Q: The target is an Hpt domain-containing protein from Gammaproteobacteria.

Target sequence: MTELSPRAQVLQAQLLRRYLDSIPEKLTQLADAWAVVQASAWSADSLARLKTPVHRLAGSAGSYGLEEVGLAARTLDASLKVSGPTPEQQDEIEQQLETLLCALAVAQKKT

Starting minibinder: SRREEYERMSKRELVRELARILGKMPGPRELFESPEELADFTREDLILFIEPLADDVDWDAPPDEEYIEAAERAVDREEA

A model of the two together, with the target as the first chain:
């Protein structure tokens, strides 16, 4: 039922395009944060650093219609709430991160 | 919920909130002609802009008080 003004419709489309254009930067941020998790043997500080960009994707992607990105990000965000993950939890986090990275790569092709 | 909070806000409060967010996000901000333009949107438009941006903004980024004040002056002129 939302009736956006013509100007607001144009802006929404432009905001979506700009969000999509930011995906390469988001991928780089995730890759860098993940490398630190691996190099630090899963330190608490490195996990917190990874959680920040994941949490933002979990909150924002669905609002721009990127449902698979949003789902993957929410799944990973929930797993990152656990401090000191067990080896089984670490395997799940790695899988969930790979799923998120793939979803982001697919979303890039919608521009 | 956050949507419920926005729906309770006045237009002035929504304009201030959007201006606060855009002040921290130079990319999205460039798409708006000026801070004064924010006063021209309906409450529904403002809420739809705010929701996705609020989830993407780096809240630790410094505010742009001048941008916020310009948007508020535009709303206040409408009420004068």
């Amino acid at each position: 039922m939302t009736e956006l003004s013509p100007r607001a419709q144009v802006l929404q489309a432009q905001l979506l395009r700009r969000y999509l254009d930011s995906i390469p930067e988001k991928l780089t941020q995730l890759a860098d944060a993940w490398a630190v998790v691996q190099a630090s043997a899963w330190s608490a500080d490195s996990l917190a650093r990874l959680k920040t960009p994941v949490h933002r994707l979990a909150g924002s992607a669905g609002s721009y219609g990127l449902e698979e990105v949003g789902l993957a990000a929410r799944t990973l965000d929930a797993s990152l709430k656990v401090s000191g993950p067990t080896p089984e939890q670490q395997d799940e986090i790695e899988q969930q991160l790979e799923t998120l990275l793939c979803a982001l790569a697919v979303a890039q092709k919608k521009t | 919920s956050r949507r419920e909070e926005y729906e309770r806000m006045s237009k002035r409060e929504l304009v201030r909130e959007l201006a606060r967010i855009l002040g921290k996000m130079p990319g999205p901000r460039e798409l708006f002609e000026s801070p004064e333009e924010l006063a021209d949107f309906t409450r529904e438009d403002l809420i739809l802009f705010i929701e996705p941006l609020a989830d993407d903004v780096d809240w630790d980024a410094p505010p742009d008080e001048e941008y916020i004040e310009a948007a508020e002056r535009a709303v206040d002129r409408e009420e004068a």

A: All structures and binding outcomes here are computed predictions, with no experimental measurement behind them.

Q: What happens with Leu31His in the binder's third helix and Asp58Tyr in a loop?

A: Predicted affinity is much lower, and the starting design remains the incumbent. Leu31 lies against the target's Gln14, Leu15 and Arg18, while Asp58 forms a salt bridge with target Arg56. The variant cannot be placed reliably. Either a polar ring at a greasy contact or the lost charge pair could be responsible.

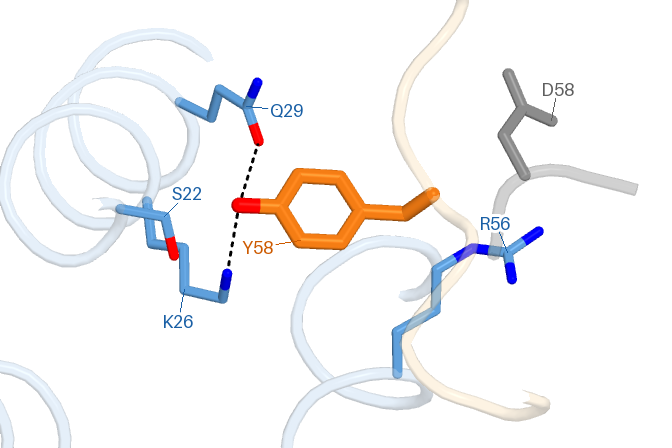
Asp58Tyr near target Lys26 and Arg56, with the old side chain gray, the new one orange and target residues blue. The close-ups each come from a single predicted structure, whose polar contacts are dashed; only those that persist from model to model count as bonds in the text.

Q: And Pro52Leu, in the fifth helix?

A: It is predicted to improve binding and enters the incumbent. Leucine keeps proline's contacts with target Ser63 and Tyr64 and adds a backbone hydrogen bond to Tyr64. Binder Leu48 also reaches target Gln12. Leucine probably suits both the helix and the aromatic neighbor better than proline does.

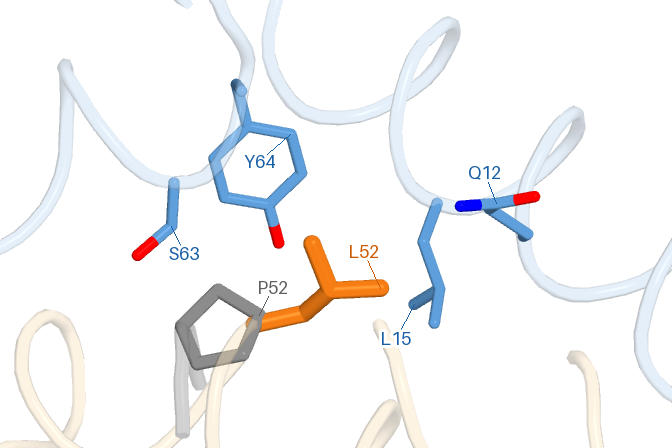
Pro52Leu with target Leu15, Ser63 and Tyr64.

Q: What about Asp45Gly, earlier in that helix?

A: Predicted affinity is essentially unchanged, so the incumbent stays. Aspartate hydrogen-bonds to target Ser5 and touches Ala8, whereas glycine only grazes target Leu4. Those hydrogen bonds appear dispensable, perhaps because water can replace them.

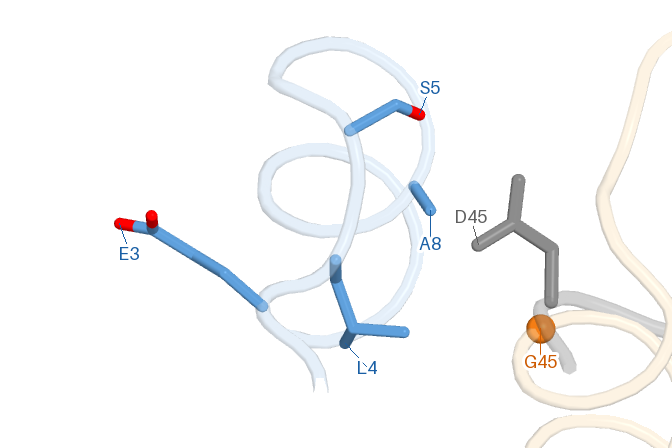
Asp45Gly with target Leu4, Ser5 and Ala8.

Q: How does Leu31Pro with Leu52Glu fare?

A: The pair is computed to be highly unfavorable and is dropped. One leucine meets target Gln14 and Leu15, the other Ser63 and Tyr64, and without them no trustworthy binding mode emerges. Proline may distort the third helix, and glutamate may bring an unpaired charge beside the tyrosine ring.

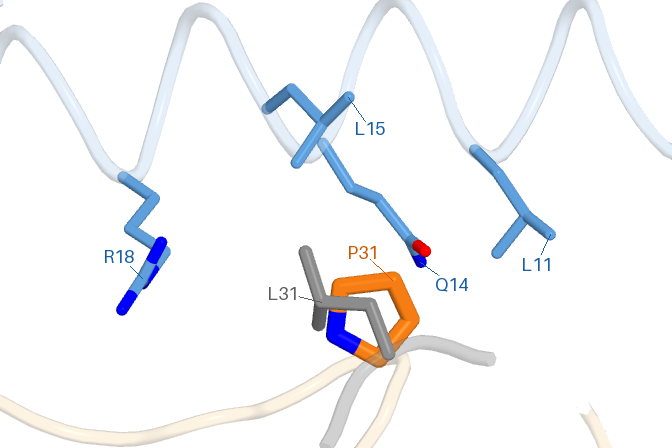
Leu31Pro with target Gln14, Leu15 and Arg18.

Q: What does Glu30Tyr do in the third helix?

A: The predicted effect is neutral, and it is not kept. In the incumbent, Glu30 only brushes target Arg18, and tyrosine finds no consistent partner. This position seems peripheral.

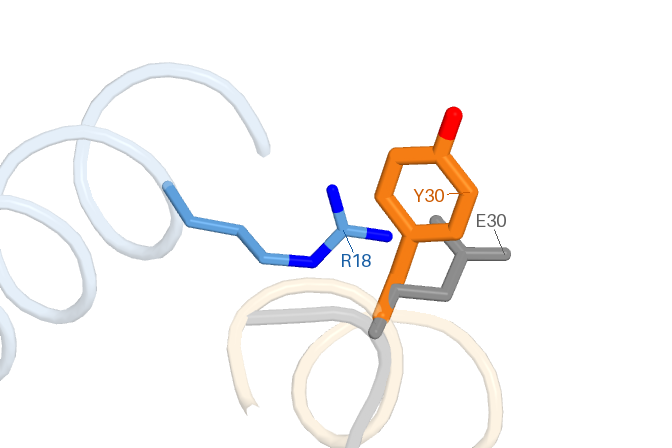
Glu30Tyr with target Arg18.

Q: And the loop substitution Phe32Leu, together with Asp45Arg?

A: They are predicted to impair binding severely, leaving the incumbent in place. Phe32 rests against target Leu11, and Asp45 bonds to target Ser5. The variant's placement is too uncertain to read contacts from. Since glycine is tolerated at 45, losing aspartate is an unlikely explanation; the bulky, charged arginine or the missing aromatic ring is more plausible.

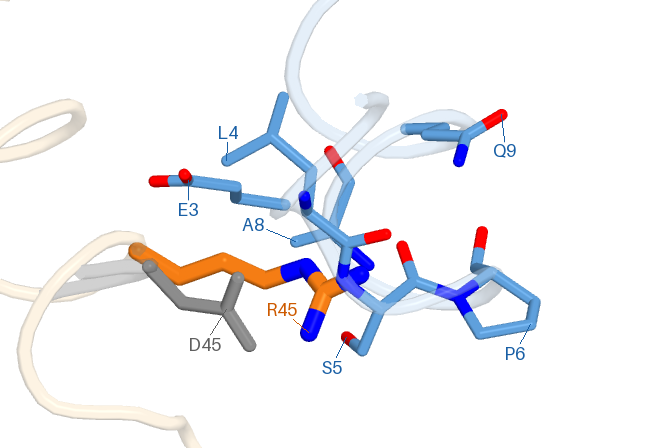
Asp45Arg, laid onto the earlier design's pose, near target Leu4, Ser5 and Ala8.

Q: What about Glu51Gln in the fifth helix and Val57Gln in the following loop?

A: Predicted affinity holds level, and neither is adopted. Position 51 keeps its backbone hydrogen bond to target Ser63, which needs no particular side chain, and 57 still only skims target Arg56. Binder Asp56 gains a salt bridge and a backbone hydrogen bond with that arginine, to no evident benefit.

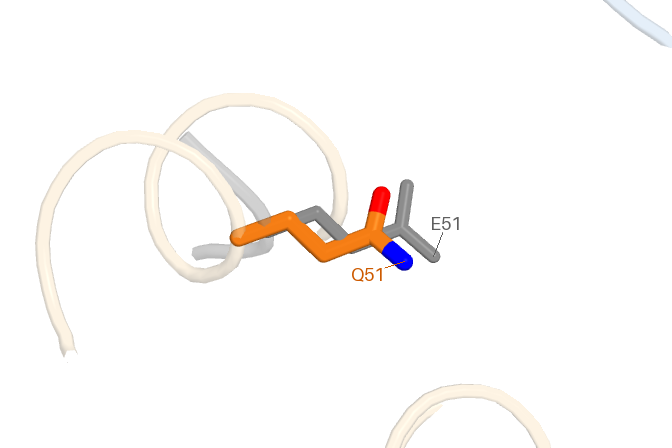
Glu51Gln, with no target residue close enough to be drawn.

Q: How do Leu48Asn and Leu53Arg affect the fifth helix?

A: Their predicted effect is strongly negative, and both are discarded. Leu48 contacts target Leu4 and Gln12, while Leu53 lies at the edge of target Leu15 and Tyr64. No dependable complex is predicted for the variant. Making both positions polar probably spoils the helix's hydrophobic face, though their separate costs are unknown.

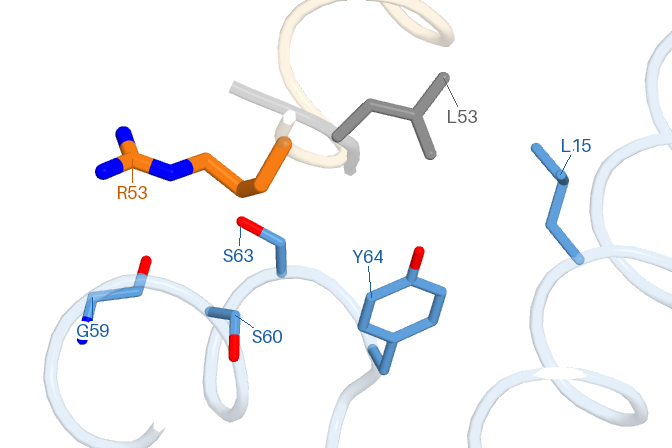
Leu53Arg with target Leu15, Ser63 and Tyr64.

Q: And Phe41Leu, in the loop before that helix?

A: It is computed to make little difference, so phenylalanine stays. The ring touches target Arg7, Ala8 and Leu11, and the smaller leucine holds none of them steadily. New contacts from binder Pro28 to target Leu15 and binder Phe49 to target Gln12 may compensate.

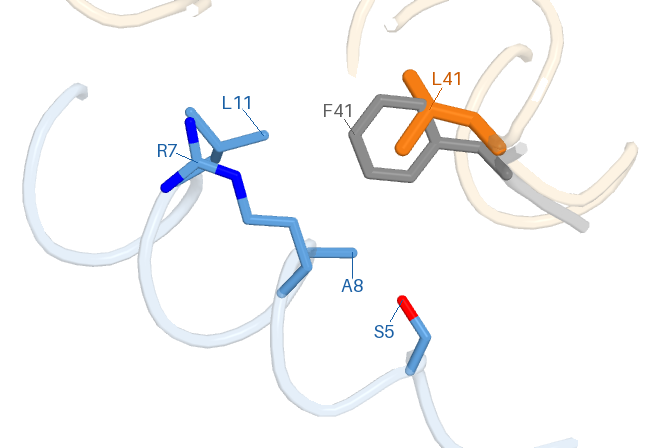
Phe41Leu with target Arg7, Ala8 and Leu11.

Q: What comes of Gly27Ser in the third helix with Glu44Pro in the fifth?

A: Predicted affinity is lower, and the pair is set aside. Gly27's backbone hydrogen bond to target Arg18 disappears, as do contacts from binder Pro28 to Arg18 and binder Leu31 to target Gln14. Position 44 trades a faint touch on target Leu4 for contact with Thr2. The third helix seems to loosen, but either substitution could contribute.

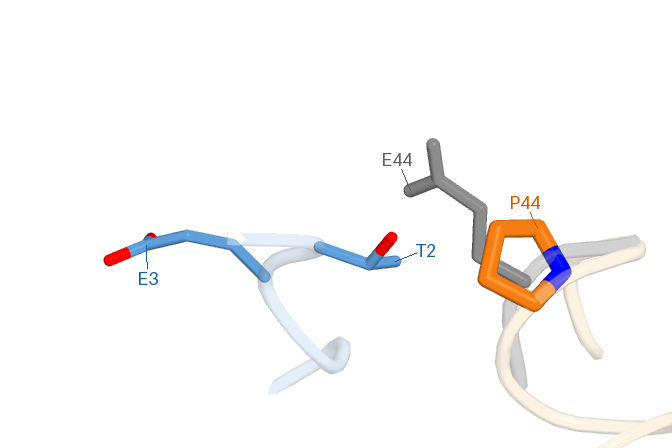
Glu44Pro with target Thr2 and Glu3.

Q: What about Asp45Thr and Asp55Tyr, both in the fifth helix?

A: Together they are computed to be favorable, and both join the incumbent. Threonine gives up the hydrogen bonds to target Ser5 and settles against Leu4. Tyrosine meets target Gly59 and Ser60, as aspartate does, but a broad ring may cover these small residues better. Both substitutions remove a charge from the contact surface, and neither can be credited alone.

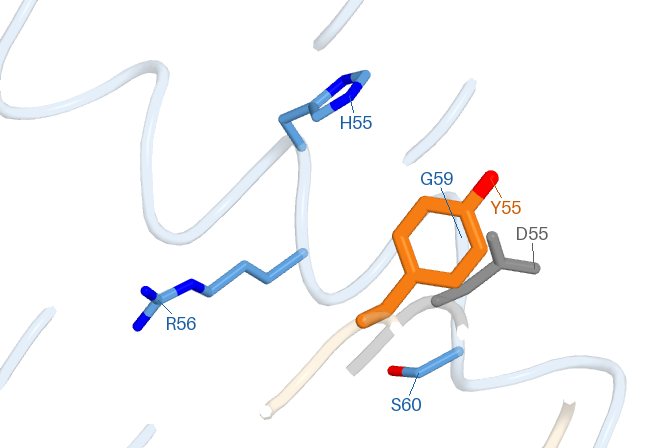
Asp55Tyr with target Arg56, Gly59 and Ser60.

Q: And Pro28Val with Leu31Phe, in the third helix?

A: Predicted affinity is higher, making this the new incumbent. Valine leans against target Arg18, which proline only grazes. Phenylalanine preserves leucine's contacts with target Gln14, Leu15 and Arg18 and its backbone hydrogen bond to Arg7. Binder Asp56 also gains a salt bridge with Arg18. The pair may enclose the arginine's hydrocarbon stem better while leaving its charged tip available.

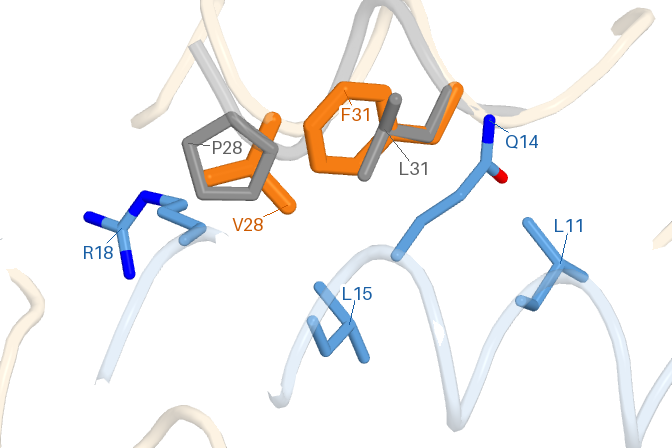
Leu31Phe and Pro28Val with target Gln14, Leu15 and Arg18.

Q: What does Met25Lys do, in the loop before that helix?

A: It is predicted to impair binding and is not retained. Methionine lightly touches target Arg18, whereas lysine makes no lasting contact. Binder Asp56 switches its salt bridge from Arg18 to target Arg56. A positive charge near Arg18 may repel it and disturb that pairing.

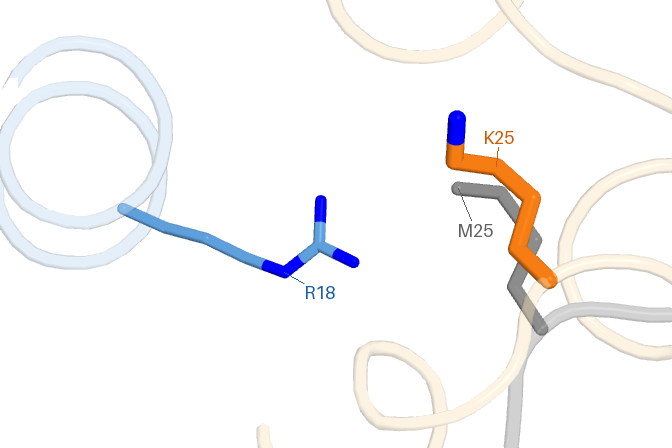
Met25Lys with target Arg18.

Q: How about two helical substitutions, Val28Ile and Leu52Ile?

A: Predicted affinity falls sharply, so the incumbent stands. Ile28 keeps target Arg18 and adds Leu15. However, Leu52 now spans target Leu15, Ser63 and Tyr64, and isoleucine retains only Tyr64, without the backbone hydrogen bond. Binder Asp56 also loses its bridge to Arg18. Isoleucine's branch near the backbone may fit poorly at 52, although the substitution at 28 could share the cost.

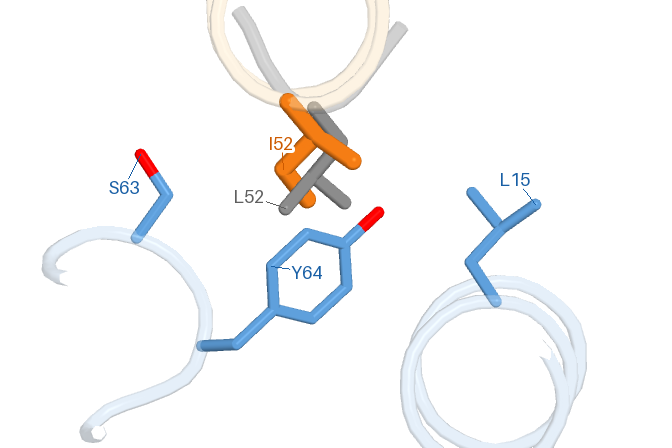
Leu52Ile with target Leu15, Ser63 and Tyr64.

Q: And Phe31Leu with Asp56Glu, in the third and fifth helices?

A: The predicted effect is negligible, and the incumbent is kept. Leucine holds target Gln14 and the backbone bond to Arg7 but lets go of Leu15 and Arg18. The longer glutamate leaves Arg18 for a salt bridge with target Lys26, a hydrogen bond to Ser60 and contact with Tyr19. Gains may offset losses here.

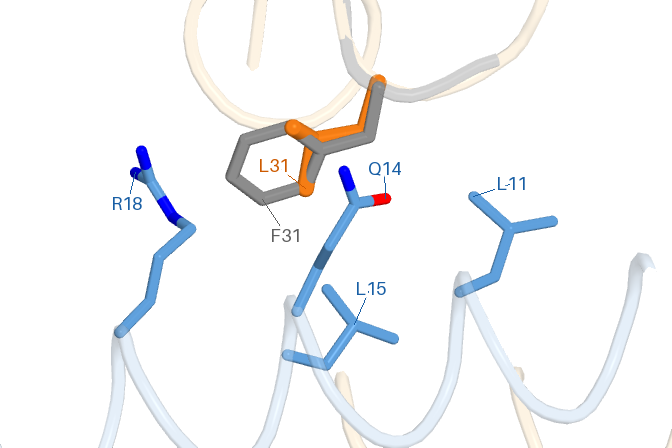
Phe31Leu with target Gln14, Leu15 and Arg18.

Q: What if Asp56Glu comes with Phe49Leu, in the same helix?

A: Binding is predicted to stay about the same, and neither is carried forward. Phe49 reaches target Ala8, Leu11, Gln12 and Leu15, while leucine keeps only Leu11. Glutamate again exchanges target Arg18 for Lys26 and Tyr19, and binder Leu53 moves against Leu15. These contacts may make up for the smaller side chain.

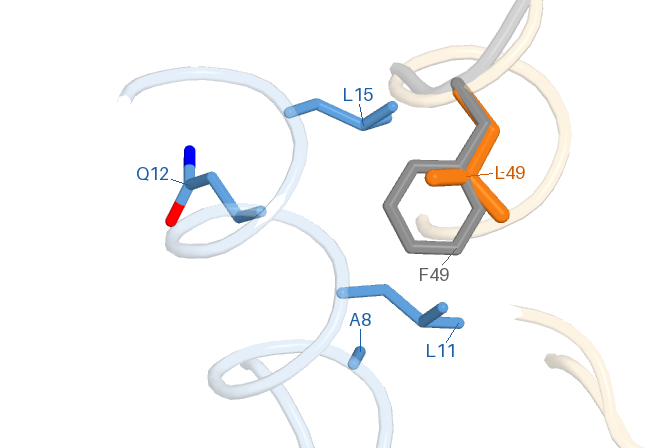
Phe49Leu with target Ala8, Leu11, Gln12 and Leu15.

Q: What about the loop substitutions Met25Asn and Phe32Lys?

A: They are computed to be very unfavorable and are dropped. Asparagine brushes target Arg18 much as methionine does, but lysine abandons Phe32's contact with target Leu11. Target Arg7 loses its bonds to binder Phe31 and Glu37 and pairs with binder Glu33 instead. Replacing a hydrophobic ring with a charge is the likelier cause, though it is not isolated.

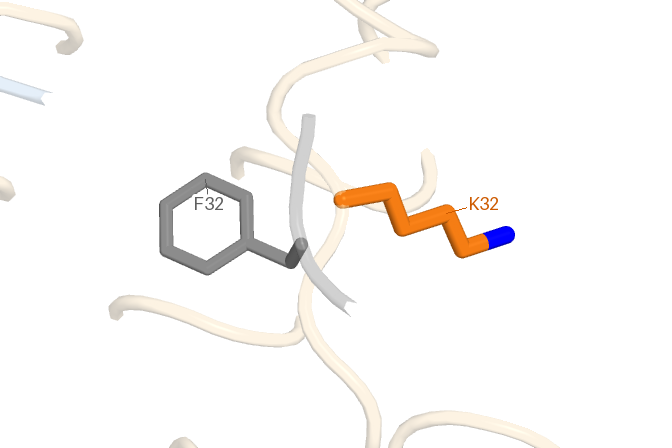
Phe32Lys, with the old binder laid onto the new pose and no target residue close enough to be drawn.

Q: And Phe32Gln with Phe41Tyr, also in loops?

A: The predicted effect is again heavily negative, with no change of incumbent. Both phenylalanines contact target Leu11, and neither replacement does. Gln32 makes a backbone hydrogen bond to target Arg7 as binder Phe31 loses its own, and Tyr41 shifts to target Ala8. Uncovering Leu11 probably costs more than these contacts return.

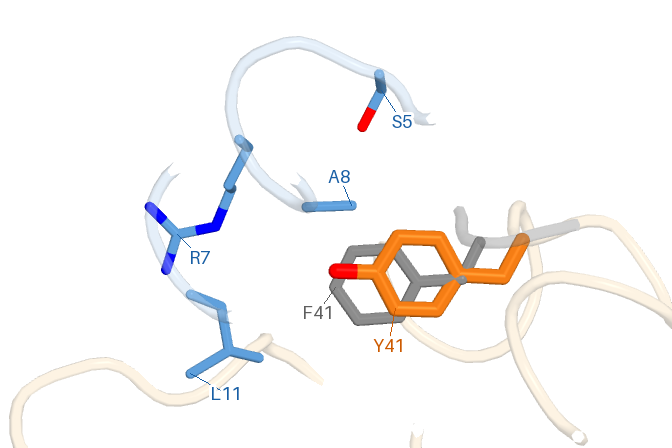
Phe41Tyr with target Arg7, Ala8 and Leu11.

Q: How do Thr45Gln and Phe49Met fare in the fifth helix?

A: Predicted affinity is far lower, so both are left out. Glutamine leaves target Leu4 for Ala8 and a hydrogen bond to Ser5. Methionine keeps target Leu11 but loses Ala8, Gln12 and Leu15. Leucine at 49 gives up the same contacts in a pair that is tolerated, so contacts alone do not explain the size of this drop.

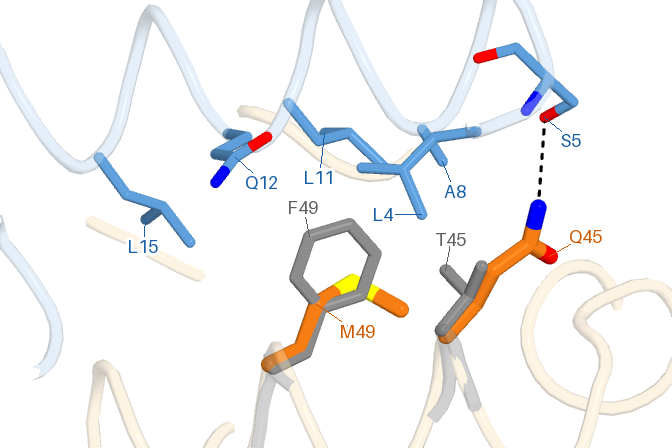
Phe49Met and Thr45Gln with target Leu4, Ser5, Leu11 and Leu15.

Q: Which design is best overall?

A: The incumbent carrying Pro28Val, Leu31Phe, Asp45Thr, Pro52Leu and Asp55Tyr. Its predicted affinity is much higher than the starting design's, and its interface is modelled with confidence.

Final sequence: SRREEYERMSKRELVRELARILGKMPGVREFFESPEELADFTRETLILFIELLAYDVDWDAPPDEEYIEAAERAVDREEA

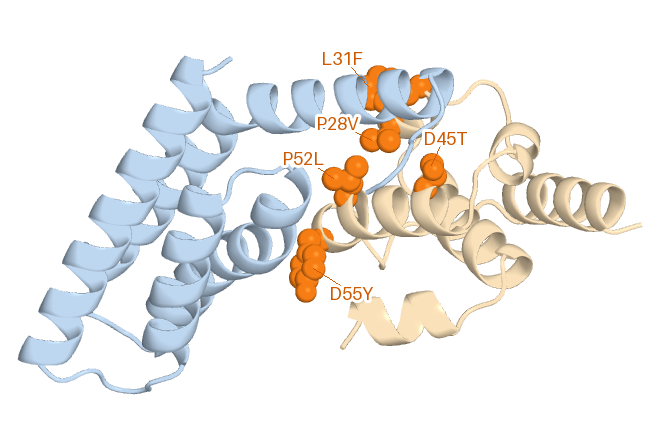
The whole final complex, with the target pale blue, the binder pale orange and side chains that differ from the start as orange spheres.

Q: What does this target want from a binder?

A: The predictions favor hydrophobic cover for the target's Leu4, Leu11, Leu15 and Tyr64. Binder Leu52 has the clearest support, since its benefit appears on its own. Phe32 against target Leu11 also seems important: every variant replacing it has much lower predicted affinity, although each carries a second substitution. Binder positions 31, 48 and 49 appear to need sizable nonpolar side chains, with leucine tolerated at 31 and 49 alongside Glu56.

Around that core, the predictions favor binder Val28 with Phe31 beside target Arg18, and Thr45 with Tyr55 against target Leu4 and Gly59, respectively. Acidic side chains at binder 37 and 56 complement target Arg7 and Arg18, or Lys26 when 56 is glutamate. Binder positions 30, 51 and 57 accept the replacements tried, and 41 accepts leucine.

The predictions argue against lysine at binder 25 and, less certainly because the evidence comes from pairs, against serine at 27, proline at 31, isoleucine at 52, long polar side chains at 45, and polar or charged ones at 31, 32, 48, 52 and 53.